The target was a ribosomal protein/NADH dehydrogenase domain-containing protein from Malassezia, possibly a single domain of it: MSSVLSKAFPAVVKEIRLHLSPTGTGSAGARKFLETNYKTIKQNNPNLPFLVREAEKTPARLIMRMERGAERDVDINALEPRAIEKKIAELLK

The starting binder was a 119-residue nanobody: QVQLVESGGGLVQAGGSLRLSCTASGRHDNIAEMAWFRQAPGKEREFLATVFTAVNLIYYMDSVKGRFTISRDKGKNTVYLQMDSLKPEDTAVYYCTAQLKDDINKVYWGQGTQVTVSS

In silico complex, binder last:
């Protein structure tokens, strides 16, 4: 099954922010997701800002900024990498 | 805003090495990520490697892993791309990019530096 990450995100997506802890167990899946998929995301979306923000004790969260400042976000804390992909696909609908 | 200047490109024989540099100026103290891309004639732009400045994360595209090494200068907003075991297929314009720490909607690009690998 093709990953939602295998193509460029829709043009309405203007920025992605990923908040995570560098060491917290709740961010382990987010860190692994990033390690596995960042190169594909960057290759398919070279002009889309993808910002990684790190702080101790930060729950893992992914935010998409859309046109006209609209934001969609999802709690990805304690999710495994594949579950995070599914959440991204849901945000894109 | 940030200005990016690449250097270190040139002509090199196959099997040789080059080291590219990219120096950021302007709001360079606010950079979160720097990366390298390349584009060969008639081909799509290819992501090569990235380094995040605030987290200890480095990523490489599989085609260059083991031959290319991205690194940064701790005291400067400079990123390097060490390219070893160069092949004619590595001939391309190499571009540096940067993203800032703030929530901005822009990826900054340098002008590119030509790398030509002769057989």

The site combined a helical face of the target (L34, E35, Y38, K39, K42, Q43), a loop (P46 to P49) and neighbouring strands (K14, E15, F50 to E54, R65). The binder's framework residues F37, F47 and W109 lay against the helix and loop, CDR2 gathered around target Y38, and CDR3 reached the strand at target F50. Residues are numbered sequentially along each chain, not by an antibody scheme, and belong to the binder unless assigned to the target. Every structure and outcome here was computed, and none rests on a binding measurement.

The first design combined F52->I + A54->F + Y59->N + N105->S. F52 had rested on target Y38 and V52, and Y59 on target L34, E35 and Y38, with a hydrogen bond to the E35 backbone. A54 and N105 were peripheral. The predicted effect was negative. No reliable pose emerged, perhaps because the aromatic rings beside target Y38 were gone.

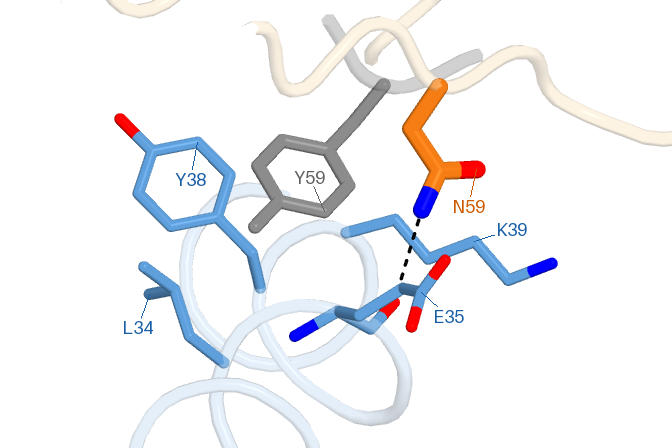
Y59->N near target L34, E35, Y38 and K39, with the old side chain gray, the new one orange and target residues blue. Each close-up shows one of several predicted models, with close polar atoms joined by dashes; the description keeps to bonds found in a majority of the models.

Working again from the start, Y59->R + V107->L replaced the same tyrosine and a valine touching target N47. This design scored below the starting nanobody and could not be placed with confidence. A flexible, charged arginine may be a poor substitute for a flat ring against the helix, although the leucine could also have contributed.

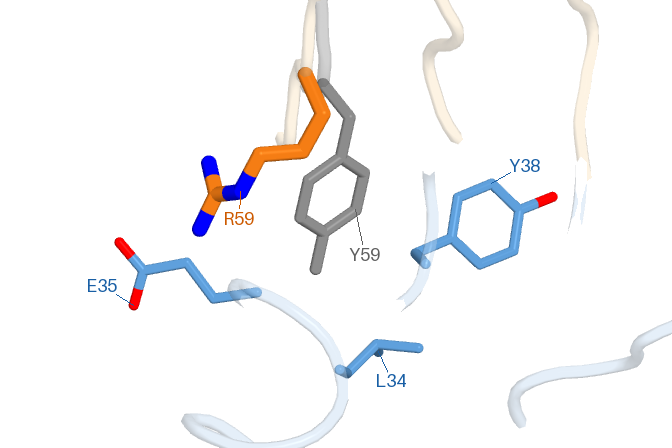
Y59->R laid onto the earlier pose, beside target L34, E35 and Y38.

In F52->Y + A54->F + Y59->L + V107->F, the rings flanking target Y38 changed together with the small residues near target E54 and N47. The combination was predicted to be deleterious, and its binding geometry was uncertain. Leucine preserves hydrophobicity but not tyrosine's shape or hydroxyl, and the added bulk elsewhere may have been hard to accommodate.

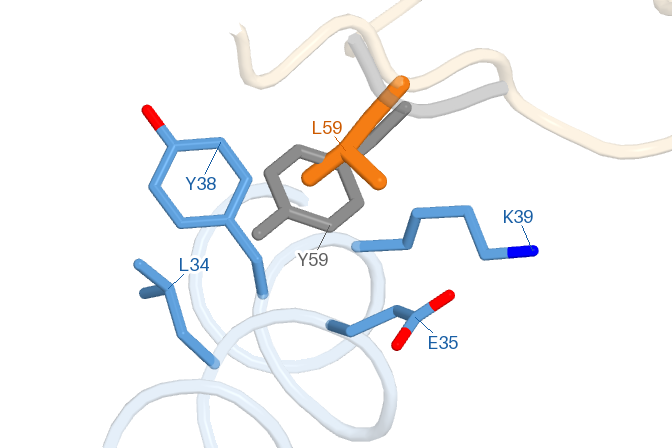
Y59->L with target L34, E35, Y38 and K39.

Next came F52->G + L57->E + Q99->F + D102->T. Alongside F52, L57 had touched target L34, while Q99 lay along target P49 to L51 and hydrogen-bonded to the F50 backbone. D102 had no regular partner. The design scored below the start, again without a dependable pose. Removing a packing ring and a polar partner for the target's backbone were both plausible costs.

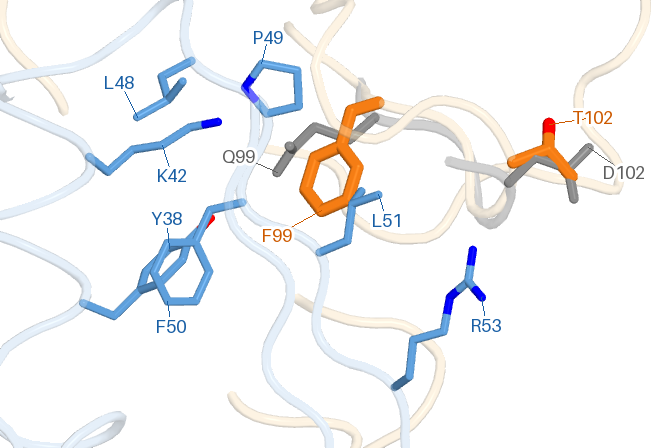
Q99->F + D102->T laid onto the earlier pose, with target K42, P49, F50 and L51.

The single swap K106->E reversed the charge of a CDR3 residue that only grazed target P49. Its predicted effect was positive, and this design became the current lead. The contacts did not explain why: E106 remained peripheral, while Y59 lost its hydrogen bond and D62 its salt bridge to target K39. A more negative CDR3 may have suited a site rich in lysine and arginine.

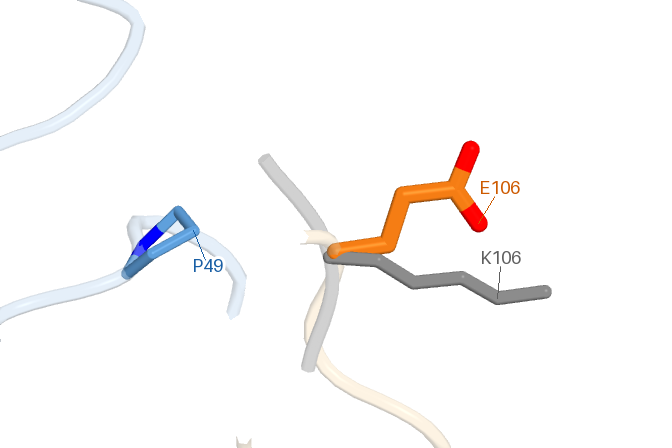
K106->E beside target P49.

On that background, V55->L + N105->D altered a valine against target E54 and an asparagine loosely adjoining target E15, P49 and R65. The pair scored below the current lead. L55 still met target E54, D105 formed a salt bridge with target R65, and D62 regained its bridge, so the modelled contacts offered no clear reason for the decline.

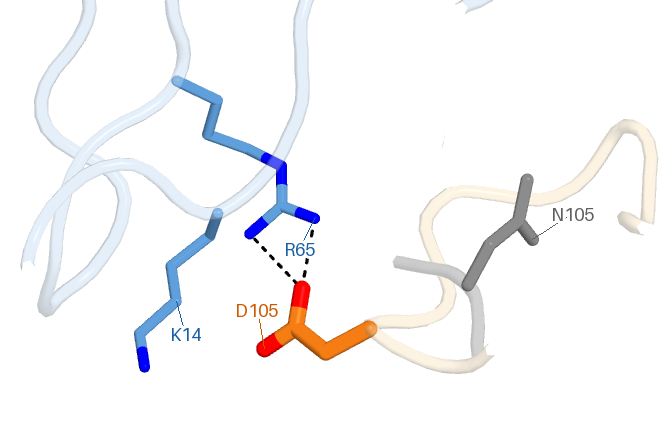
N105->D near target K14 and R65, with the old binder laid onto the new pose.

Q99->D + V107->T changed the glutamine bonded to the backbone of target F50 and the valine resting on target N47 and P49. The predicted effect was strongly negative. No trustworthy pose was available to explain it, though making both positions more polar at once may have weakened packing around target P49.

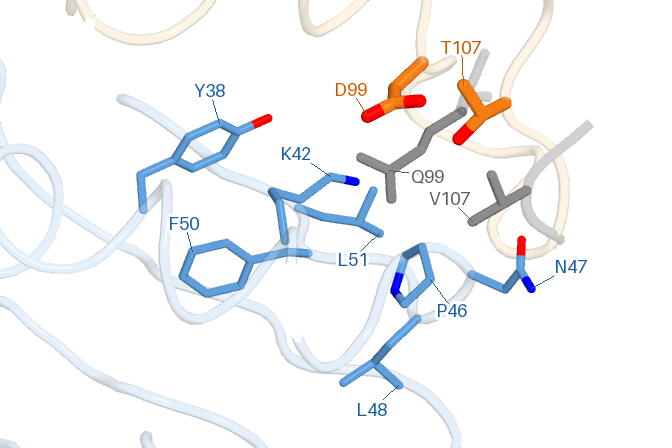
Q99->D + V107->T with target K42, N47, F50 and L51.

The following design, A32->D + Q99->D, paired the same glutamine swap with replacement of a CDR1 alanine that scarcely reached target L51. It scored above the current lead, and both swaps were carried forward. D32 packed against target L51, while D99 kept the backbone hydrogen bond and added a salt bridge to target K42. Charge complementarity probably helped, and the contrast with the preceding design suggested that the value of D99 depended on the accompanying swap.

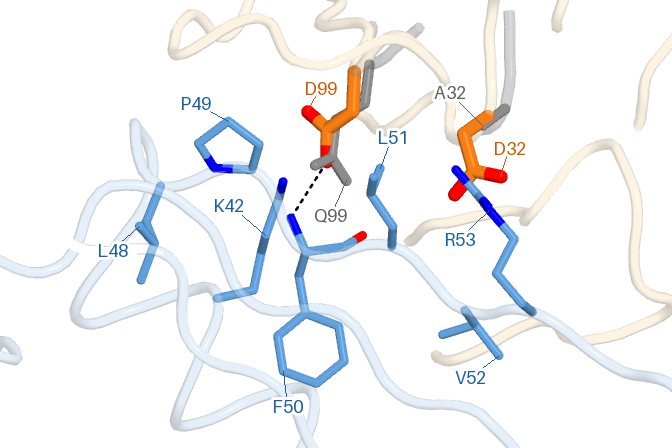
A32->D + Q99->D with target K42, F50, L51 and R53.

Y59->H + D99->G + D102->Q + D103->E replaced the tyrosine on the target helix, the aspartate paired with target K42, and two aspartates near target E15. This set was predicted to be strongly deleterious, leaving the binder's placement unresolved. Glycine cannot form a salt bridge, and histidine offers less hydrophobic surface than tyrosine; either loss could have mattered.

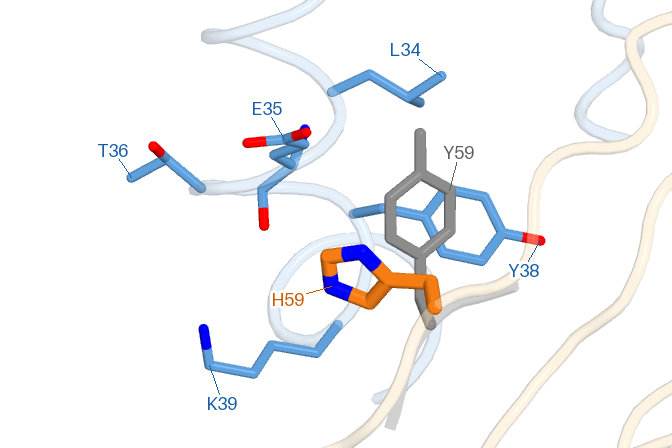
Y59->H beside target L34, E35, Y38 and K39.

In L57->R + N105->D, the outgoing leucine had only brushed target L34, V52 and E54, and the asparagine had lain against target K14. The predicted effect was positive, making this the current lead. R57 packed against target L34 and formed a salt bridge with target E54, while D105 paired with target R65. These gains apparently outweighed the proximity of R57 to positively charged target R31 and the loss of D99's backbone hydrogen bond. N105->D had also appeared in a rejected design, which pointed toward the arginine without isolating it.

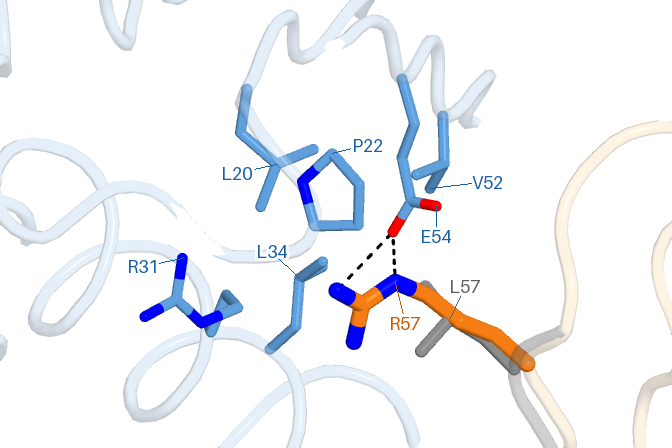
L57->R among target R31, L34, V52 and E54.

The design D32->Q + I104->W + D105->E + V107->D followed. D32 and D105 had been paired with target R53 and R65 respectively, I104 sat at the rim, and V107 covered target N47 to P49. It scored far below the current lead and gave no credible pose. Possible causes included neutralizing position 32, crowding the rim with tryptophan and pressing a carboxylate against an uncharged loop.

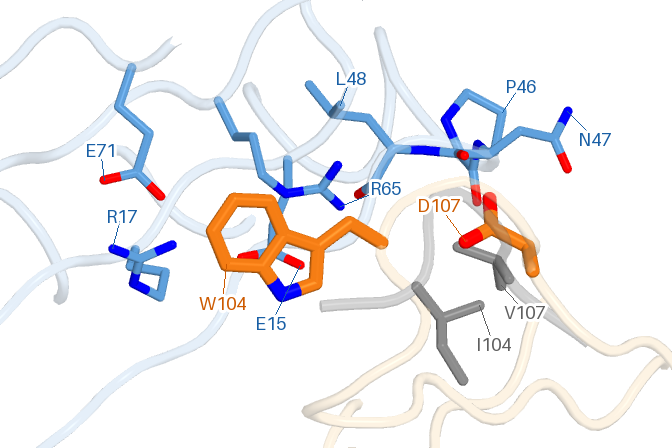
I104->W + V107->D laid onto the earlier pose, with target E15, P46, N47 and R65.

V107->T was then made alone, changing only the valine on the target loop. It was predicted to be beneficial and was retained. T107 stayed against target N47, and their backbones formed a hydrogen bond. Elsewhere, Y59 bonded to target E35 and the I104 backbone to target R65, although F37 lost contact with target K42. Threonine, similar to valine in shape but polar, probably suited the neighbouring asparagine. Its earlier poor showing with Q99->D had come before the swaps at 32, 57 and 105, suggesting that the background mattered.

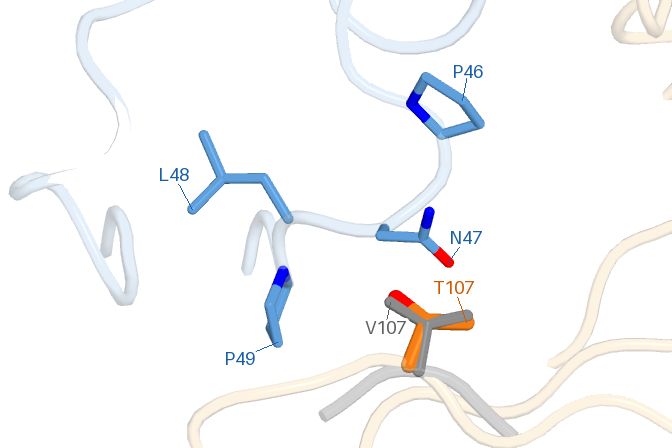
V107->T beside target P46, N47, L48 and P49.

D32->E + V55->L + N56->G + L100->T involved all three CDRs. D32 had contacted target L51 and R53, and V55 target V52 and E54, whereas N56 and L100 made only glancing contacts. The design scored above the current lead and replaced it. E32 preserved the aspartate's interactions, L55 reached target P22, F52 gained target L51, and F37 returned to target K42. Meanwhile R57 lost its contacts with target L34 and E35, and Y59 its hydrogen bond. Longer side chains and a flexible glycine may have improved the fit, but no single swap could be credited.

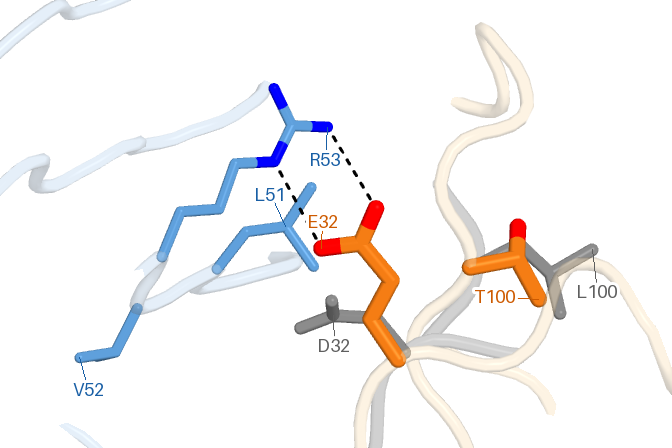
D32->E + L100->T with target L51, V52 and R53.

In E32->R + K101->Y + D103->L + E106->D, the outgoing E32 had formed a salt bridge with target R53, and D103 with target R65 despite lying near target E15. K101 and E106 were marginal. The predicted effect was strongly negative. The binder shifted, with R32 meeting target P49 and the F50 backbone, and L103 lying against target E15, P49 and L51. T50 lost a hydrogen bond to target Y38, and F52 its contact with target L51. The acids facing the target's arginines had probably helped hold the orientation.

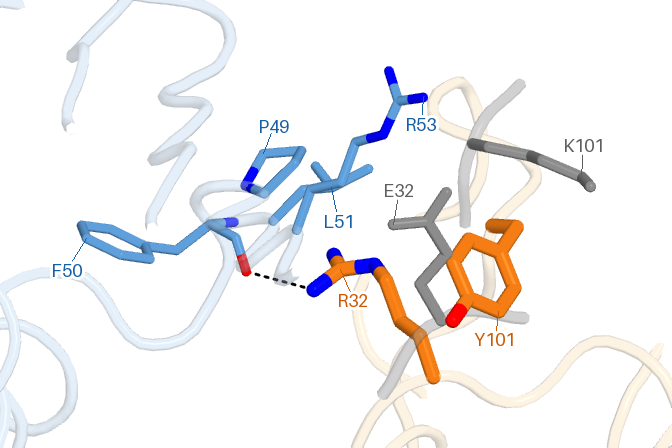
E32->R + K101->Y with target P49, F50, L51 and R53.

R57->M + Y59->P + K101->H + D102->T exchanged the arginine paired with target E54, the tyrosine spanning target L34, E35 and Y38, and two lightly engaged CDR3 residues. It was predicted to be deleterious. M57 reached target L34 and E35, and H101 hydrogen-bonded to target E15 while contacting target R17, L51 and R53. However, P59 touched only target Y38, and the salt bridges from positions 57 and 33 to target E54 and K42 disappeared. The new contacts seemingly could not repay those losses.

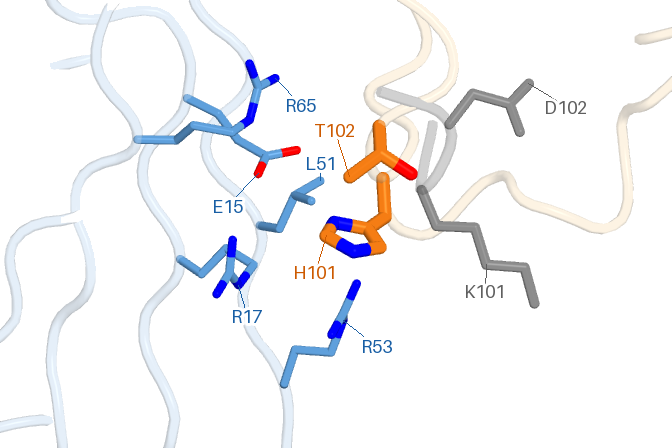
K101->H + D102->T with target E15, R17, L51, R53 and R65.

R57->K + T100->N replaced the same arginine with another base and changed a threonine at the edge of target E15 and L51. This design scored far below the current lead. K57 paired with target E35 instead of E54, and N100 remained peripheral. Arginine's reach and broad guanidinium group may therefore have mattered beyond its charge, though an effect of N100 could not be excluded.

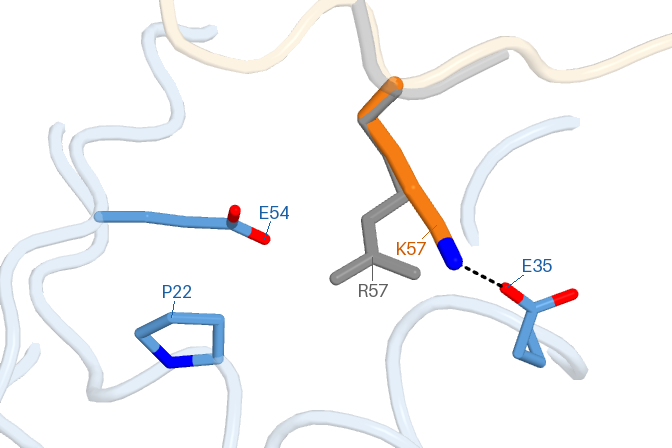
R57->K with target P22, E35 and E54.

L55->F enlarged the leucine lying against target P22 and E54. The swap was predicted to be about neutral, so leucine stayed. Phenylalanine met the same residues, suggesting that the ring fitted but found little more to engage.

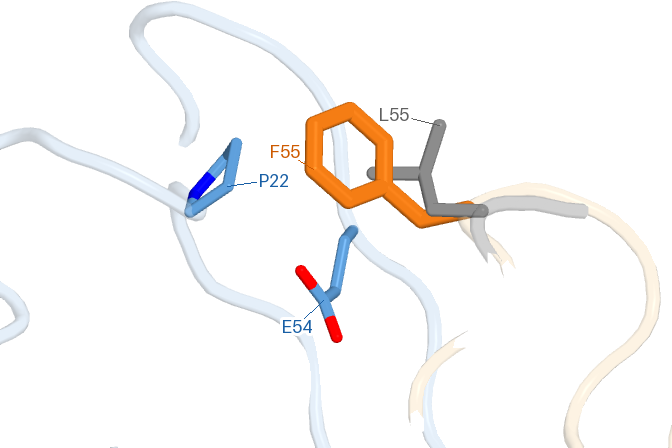
L55->F beside target P22 and E54.

The best design overall thus carried A32->E + V55->L + N56->G + L57->R + Q99->D + L100->T + N105->D + K106->E + V107->T. It scored far above the start and had a confidently predicted interface. Its sequence was: QVQLVESGGGLVQAGGSLRLSCTASGRHDNIEEMAWFRQAPGKEREFLATVFTALGRIYYMDSVKGRFTISRDKGKNTVYLQMDSLKPEDTAVYYCTADTKDDIDETYWGQGTQVTVSS

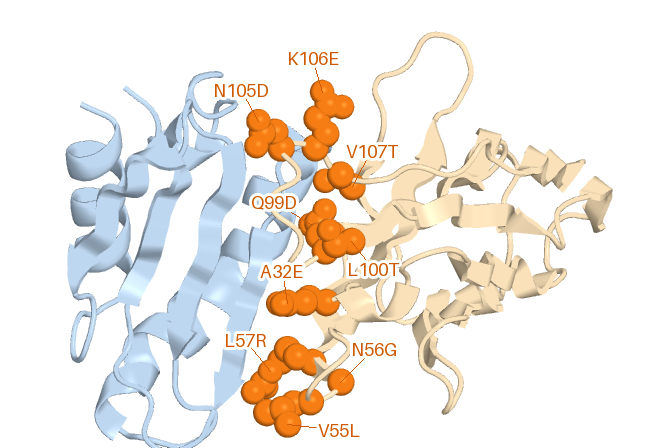
The final complex, with the target pale blue, the binder pale orange and side chains that differ from the start as orange spheres.

Against this target, the predictions favored an aromatic core bordered by well-placed charges. Framework F37, F47 and W109, which were never varied, covered the target's helix and loop, while T50, F52 and Y59 surrounded target Y38. Acidic side chains faced the target's bases: E32 met target R53, E33 and D99 target K42, D62 target K39, and D103 and D105 target R65. Target E54 was best served by arginine at 57, with a hydrophobic residue at 55 beside it. Only glutamate at 106 and the small, polar threonine at 107 were shown individually to improve the prediction.

The predictions disfavored replacing F52 or Y59, removing the acids at 32 and 99, exchanging R57 for lysine or methionine, and putting a bulky or charged residue at 107. Each of these cautions came from combined swaps, and several swaps rejected in one combination were kept in another, so a side chain was best judged together with its surroundings.